Design review of a minibinder against a DUF4279 domain-containing protein

The binder covered a largely hydrophobic surface on the DUF4279 domain-containing protein from Megalodesulfovibrio gigas, made up of an exposed strand edge, a neighbouring loop and a short helix. All structures and outcomes described here were computed, and none was confirmed by experiment.

Target sequence: MRSVCMSTATCTAQLVIAGRFDPHEFTRLSGMKPTGVRRRGDFIKGTIEQHDQDQWIVATPPRRGGRCEDVLYDLFSLASPHAQNLHFLAQLHGLQSTIRLAVTVEKGASLPVLELSPESLRRMEVLGATLAIHMQPAAD

Starting binder, 66 residues: MSSSLVVEVEVPGEEGEVIFFVISWRDGKIVLEMDASNADPLRVEKARRNIERLKRLIEEYVRSRR

In silico complex, binder last:
Amino acid sequence: MRSVCMSTATCTAQLVIAGRFDPHEFTRLSGMKPTGVRRRGDFIKGTIEQHDQDQWIVATPPRRGGRCEDVLYDLFSLASPHAQNLHFLAQLHGLQSTIRLAVTVEKGASLPVLELSPESLRRMEVLGATLAIHMQPAAD
Amino acid sequence: MSSSLVVEVEVPGEEGEVIFFVISWRDGKIVLEMDASNADPLRVEKARRNIERLKRLIEEYVRSRR
């Protein structure tokens, strides 16, 4: 009989390309459809603040349990066929590329160990992306 | 040539406060920066240890990629 070691984190990943540009044109040039677009002046969800940049966003479905790096693999799977082109187009237009990894930890659980494989680090470099990891507790 | 590699980490503190780390590659060095104003020193130290492990993984990657 074995105790279950609960992995309680819920992880999501997004590739966000941000700056001053037309995200529709970026979609056309890159050949990749985003999951979301934000325009300068759009309100930030749940606030009266407004976005100060245009954004082109590819988001993964969440994963519960397992390693948080698994959502990065999901994101890379979506972006991999386009990665060099996305990097090139972002550079050409002076845009910032960021991979946002959001980790929601259940109350009372330990923070997950953050591991990044050499493959993940390499794929971040191919995309020209900064990795931003945001850990937060789950709501009660 | 590839630009610098940057990893930023926000770790939750007490009552909605966060501890912020930046790991970046600059001038052939991996640099760890931390902003933990008003955070409990014990929680900061625990978070720092976790992030130092990540920093070491990144250092190994950078060293190996030639």

The binder's first strand paired with the target's edge, with V6, E8 and E10 making backbone hydrogen bonds to target L131, I133 and M135. From the binder's helix, L54, I58 and Y61 lay against a patch that included target L114, L116 and L121, while R65 formed a salt bridge with target E125. Each variant was made from and compared with the working design, meaning the best one so far.

The first variant, P12F with I58W, was predicted to destabilize the complex severely. Binder P12 had rested against target L111, M135 and P137, and helix residue I58 against target L121. With aromatic rings at both sites, the binder could not be placed reliably. Crowding was a plausible cause, though neither mutation could be singled out.

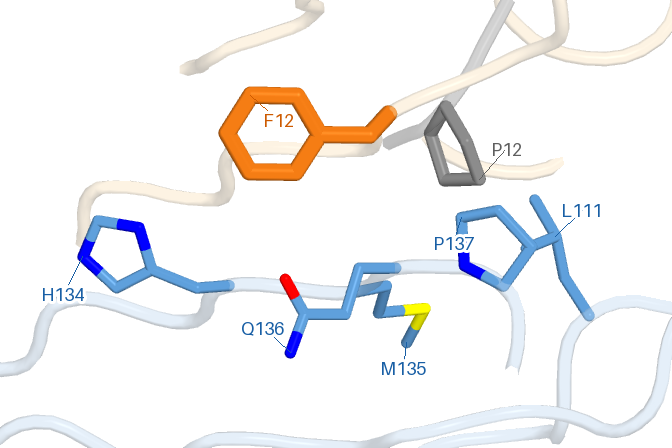
Binder P12F near target L111, M135 and P137, with the old side chain in gray, the new one in orange and target residues in blue. The close-ups each come from a single predicted structure, whose polar contacts are dashed; a bond that most other predictions lack is treated as absent in the text.

S2Y with L54Y greatly reduced predicted binding. Binder S2, in the opening loop, had no lasting contact, whereas L54 had sat against target L114 and L116. No dependable arrangement of the complex emerged. The likelier problem was fitting a larger, partly polar tyrosine against those leucines.

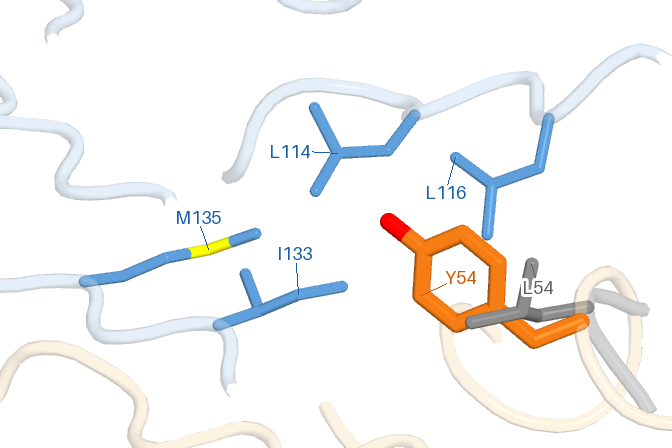
Binder L54Y beside target L114, L116, I133 and M135.

V7I with L57N improved predicted binding and became the working design. On the binder's strand, I7 kept the contact with target L131 and reached M124, while nearby L5 gained contacts with target L121 and M124. On the helix, L57 had only grazed the target, but N57 lay against target L116 and hydrogen bonded to its backbone. Fuller hydrophobic packing and an amide partner for the loop backbone could each have contributed.

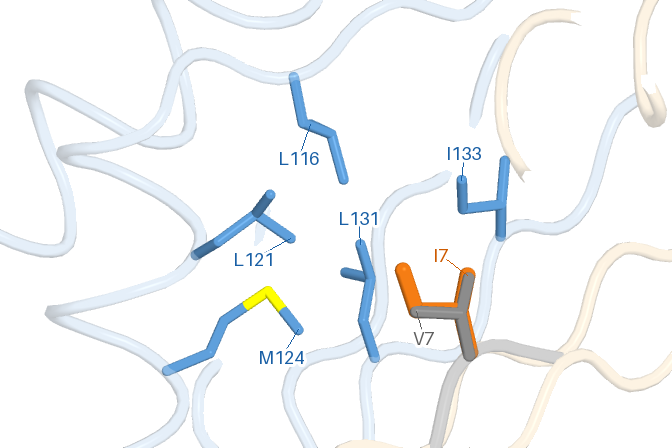
Binder V7I among target L116, L121, M124, L131 and I133.

Combining V11A, N57D and R65E left predicted binding essentially unchanged, and the variant was not kept. In the binder's strand, A11 gave up valine's contact with target L111. Binder D57 retained a hydrogen bond to the target L116 backbone, and position 65 traded its salt bridge with target E125 for one with R122. Having both charges on the target helix may have made that reversal tolerable.

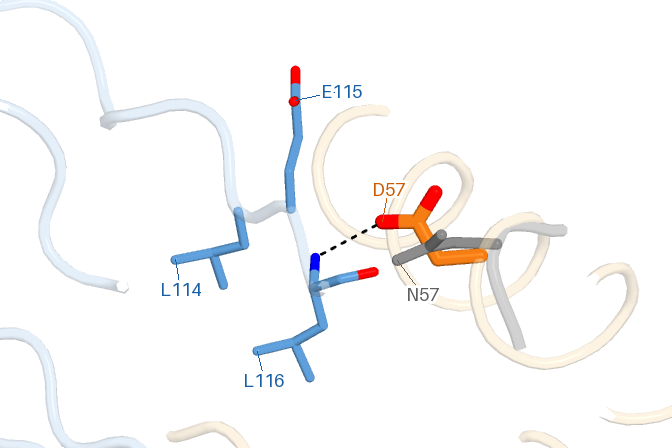
Binder N57D next to target L114, E115 and L116.

W25N with L54I was predicted to destabilize the complex strongly. Binder I54 still met target L114 and L116, and W25, on the second strand, lost only a glancing contact with target E125. However, binder L5 also lost its contacts with target L121, M124 and E125. Removing the tryptophan may have disturbed the binder's own packing, or the branched isoleucine may have suited the helix poorly.

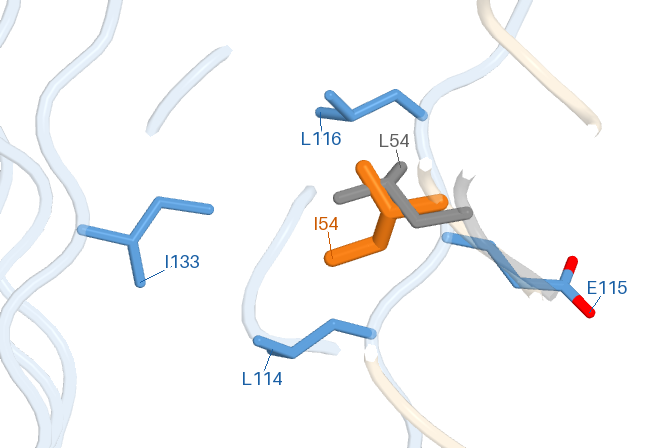
Binder L54I facing target L114, L116 and I133.

With S3E and Y61I, predicted binding was about the same, so the working design stood. Binder S3, in the opening loop, and Y61 had both hydrogen bonded to target E125. Those bonds disappeared, as did binder L5's contacts with the target helix. I61 lost target R122 but stayed against P118 and L121 and added S117, suggesting that hydrophobic cover could be sufficient here.

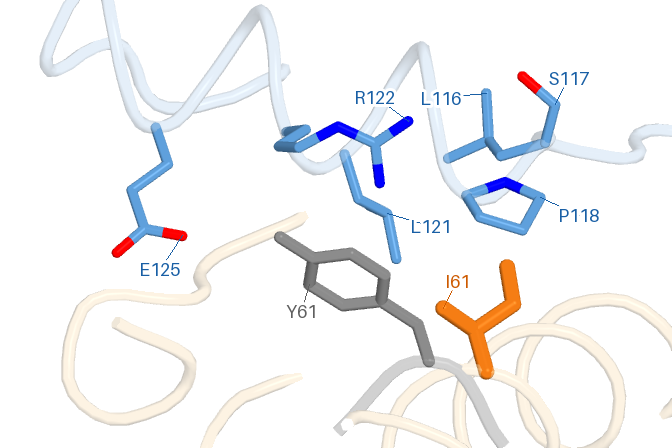
Binder Y61I near target S117, P118, L121, R122 and E125.

The strand mutations L5V, E8Q and E10F together reduced predicted binding. The shorter V5 no longer reached the target helix. Binder Q8 touched target A132 instead of T130, and F10 lay against target H134 without glutamate's hydrogen bond to it. Backbone pairing survived, so the cost probably came from one or more of these side-chain differences.

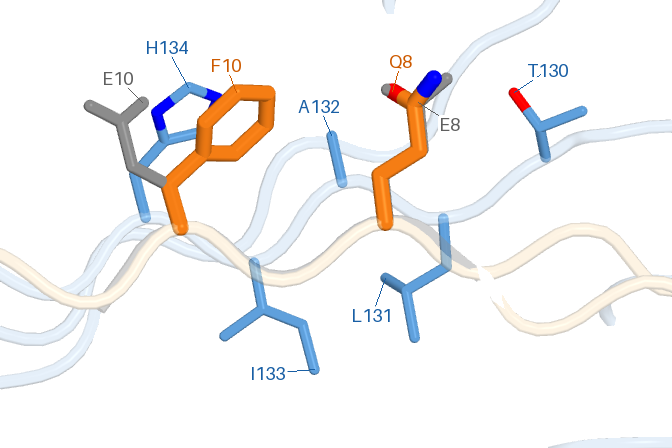
Binder E8Q and E10F along the target strand from T130 to H134.

Predicted binding fell sharply with I7H, E8L and R53E. Binder I7 had contacted target M124 and L131, E8 had touched T130, and helix residue R53 had leaned on V113. The variant had no trustworthy placement on the target. A polar histidine in a hydrophobic site was one plausible cause, and a new negative charge near target E115 was another.

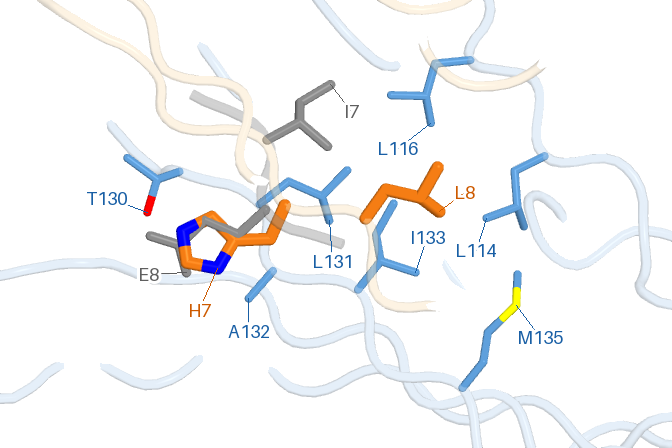
Binder I7H and E8L near target L116, T130, L131 and I133.

S3E with N57L greatly reduced predicted binding. Restoring leucine at binder position 57 replaced the hydrogen bond to the target L116 backbone with marginal contacts. Binder E3 lost the bond to target E125, and L5 came away from the target helix. Both of those losses had been tolerated when S3E accompanied Y61I, which pointed to N57L as the main cost.

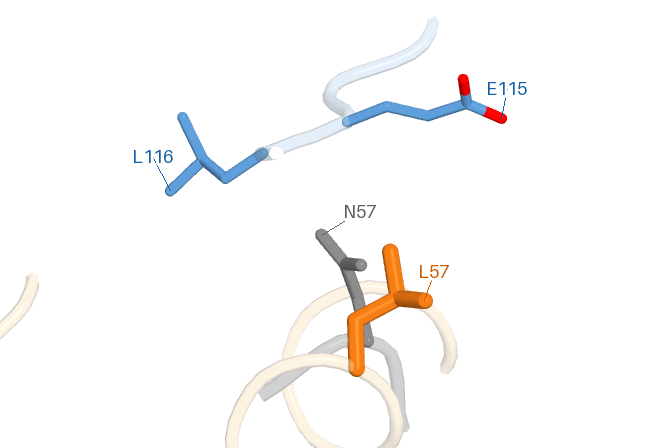
Binder N57L beside target E115 and L116.

E8S with Y61D was predicted to destabilize the complex. Binder S8 kept its backbone pairing but left target T130. D61 still touched target P118 and L121 but lost R122 and E125, and binder L5 again lost its contacts. Since isoleucine had been tolerated at position 61, the likely difficulty was a carboxylate placed against a nonpolar patch and close to target E125.

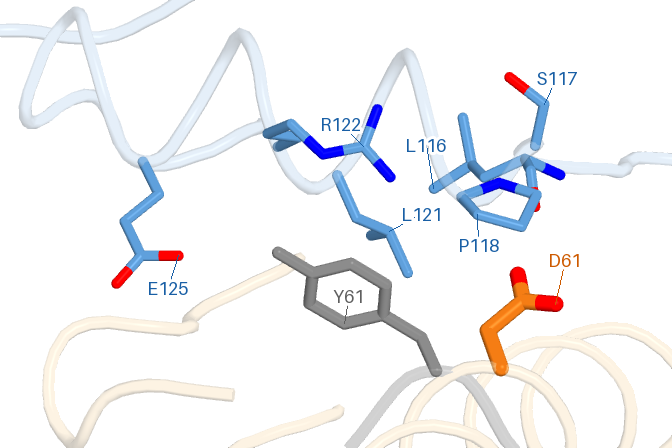
Binder Y61D opposite target P118, L121, R122 and E125.

L5I with P12L was predicted to stabilize the complex, and both mutations were carried forward. Binder L12 formed a backbone hydrogen bond with target M135 and stayed against Q136, though the contact with L111 went. Proline has no backbone NH to donate, so replacing it plausibly extended the strand pairing. Phenylalanine also has that NH, so its earlier result may have reflected its bulk or the accompanying I58W. Binder I5 retained only target E125, and its share of the gain was unresolved.

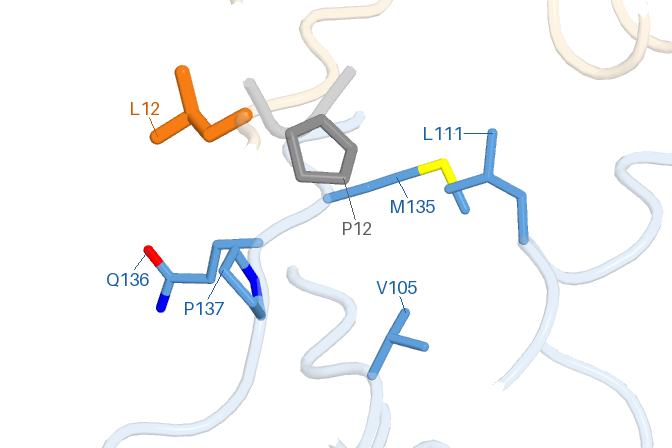
Binder P12L near target L111, M135, Q136 and P137.

S4K, D40S and K46E improved predicted binding and entered the working design. Binder loop residues K4 and S40 made no persistent contact. On the helix, K46 had hydrogen bonded to target S110; E46 kept such a bond, settled against S110 and L111, and bonded to the L111 backbone. Binder R43 also engaged target A109 and L111, while I7 gained target L116 and I58 lost L121. A carboxylate can accept hydrogen bonds from both hydroxyl and backbone NH groups, which may have helped, but K46E was never tried alone.

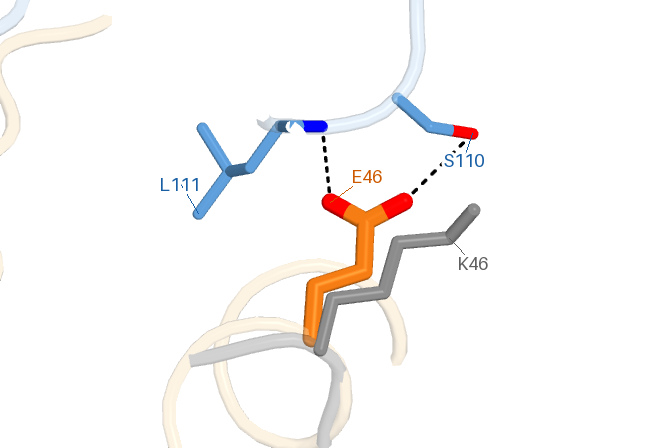
Binder K46E next to target S110 and L111.

D35V with R48L made no appreciable difference to predicted binding and was set aside. Position 35 on the binder's third strand and position 48 on its helix had no regular contact with the target before or after, so the added hydrophobic surface apparently found nothing there to cover.

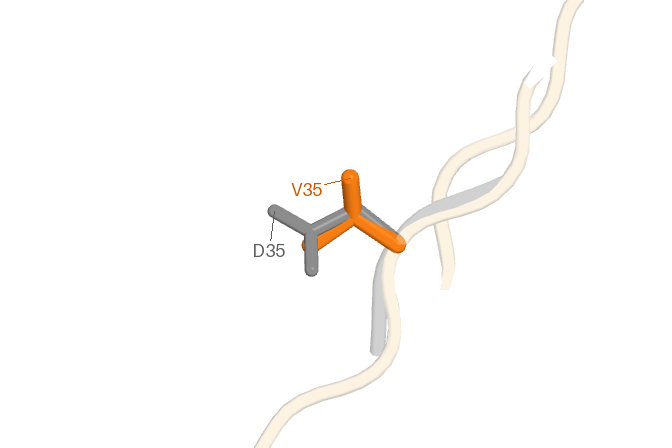
Binder D35V, with no target residue close enough to be drawn.

Pairing D35V with S37K left predicted binding unchanged, and neither was adopted. Both third-strand positions stayed off the interface. Binder R43 lost its hydrogen bond to the target A109 backbone, which suggested that this bond was dispensable.

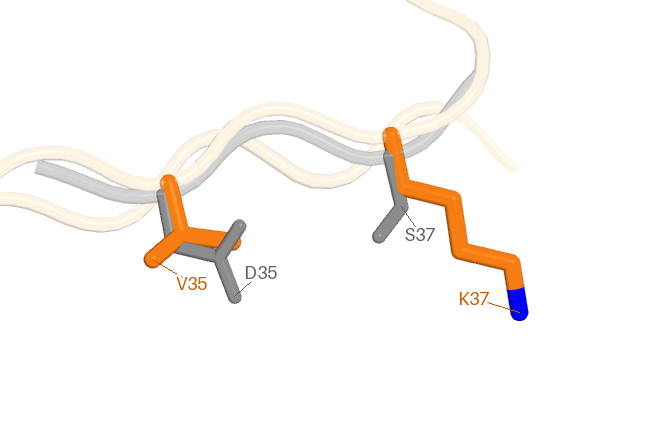
Binder D35V and S37K, with no target residue near enough to show.

For V11A, D35V and R65K, predicted binding stayed level and the working design was retained. Binder A11 lost target L111 but still touched M135, and V35 remained out of contact. K65 preserved the salt bridge with target E125, as expected when one long, positive side chain replaces another.

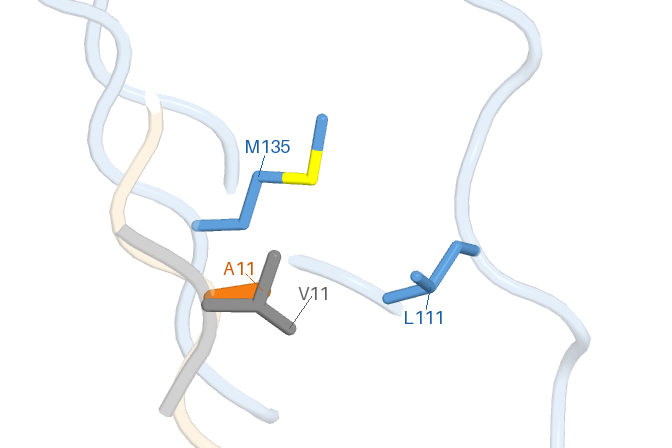
Binder V11A beside target L111 and M135.

I7L, E10Q and N57R together were predicted to destabilize the complex greatly. Binder L7 exchanged target L116 for I133 while keeping L131, and Q10 preserved the hydrogen bonds of E10. R57 formed a salt bridge with target E115 but gave up the L116 backbone bond. Binder S3, V6 and V9 also lost contacts. As with N57L, losing that backbone bond was a likely cause, although altered packing at position 7 may have contributed.

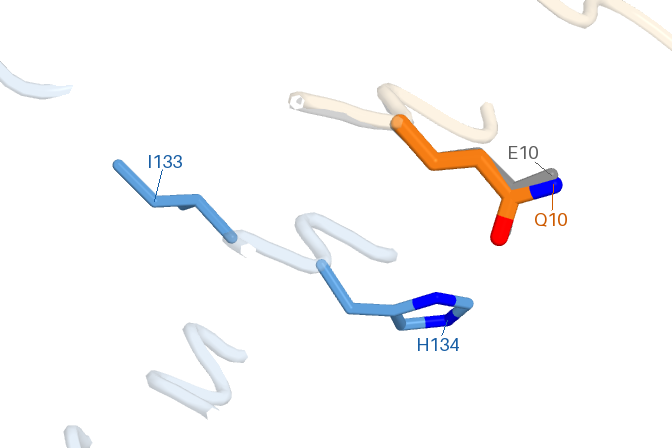
Binder E10Q alongside target I133 and H134.

F20Y with R66Q left predicted binding much as it was, and the pair was not kept. Neither position 20, on the binder's second strand, nor position 66, at its tail, engaged the target with either side chain, which fitted the neutral result.

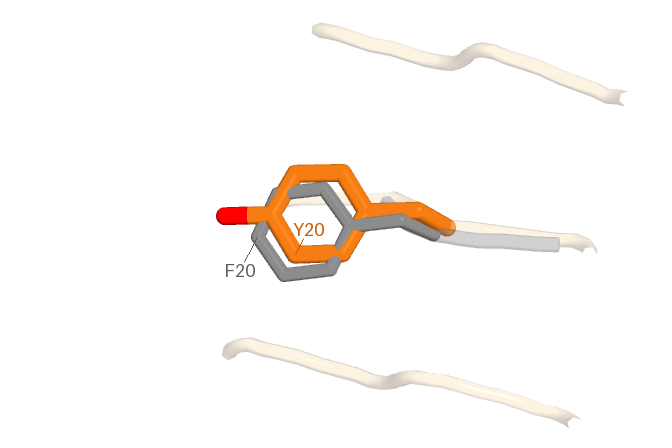
Binder F20Y, with no target residue within drawing distance.

With E8S and E10D, predicted binding was effectively unchanged, and the working design stayed in place. Both shorter binder residues maintained the backbone pairing, and D10 still hydrogen bonded to target H134. Side-chain length seemed to matter little here, which also supported Y61D as the costlier partner in the earlier E8S variant.

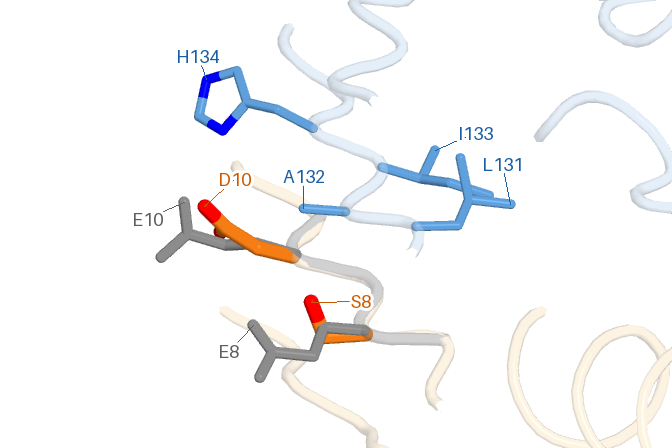
Binder E10D and E8S across from target L131, A132, I133 and H134.

The best design overall carried S4K, L5I, V7I, P12L, D40S, K46E and L57N. Its predicted binding was greatly improved over the start, and its interface was modelled with confidence.

Final binder: MSSKIVIEVEVLGEEGEVIFFVISWRDGKIVLEMDASNASPLRVEEARRNIERLKRNIEEYVRSRR

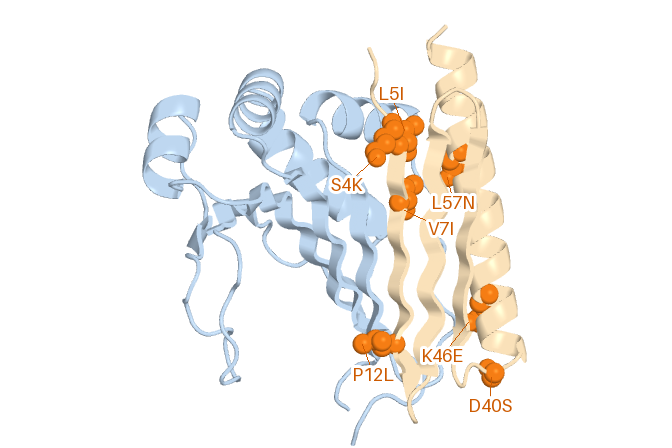
The whole final complex, with the target in pale blue, the binder in pale orange and side chains that differ from the start as orange spheres.

For this target, the predictions favored a binder strand paired with target L131, I133 and M135 through the backbones of positions 6, 8, 10 and 12, with leucine rather than proline at 12 in the best design. Aliphatic I7 and V9 covered the adjoining hydrophobic surface. Positions 8 and 11 tolerated smaller residues, and position 10 accepted either acidic side chain as a partner for target H134.

Along the binder's helix, the predictions favored leucine at 54 against target L114 and L116, and polar groups able to reach the target loop's backbone: glutamate at 46, asparagine at 50 and, most consistently, asparagine or aspartate at 57. Position 61 suited tyrosine or isoleucine over target P118 and L121, while 65 accepted either charge.

The predictions argued against leucine or arginine at binder position 57, aspartate at 61, histidine at 7, large aromatics at 12, 54 or 58, and the loss of W25, although each warning was inferred from combined mutations. Changes away from the interface, at binder positions 20, 35, 37, 48 and 66, offered no predicted gain.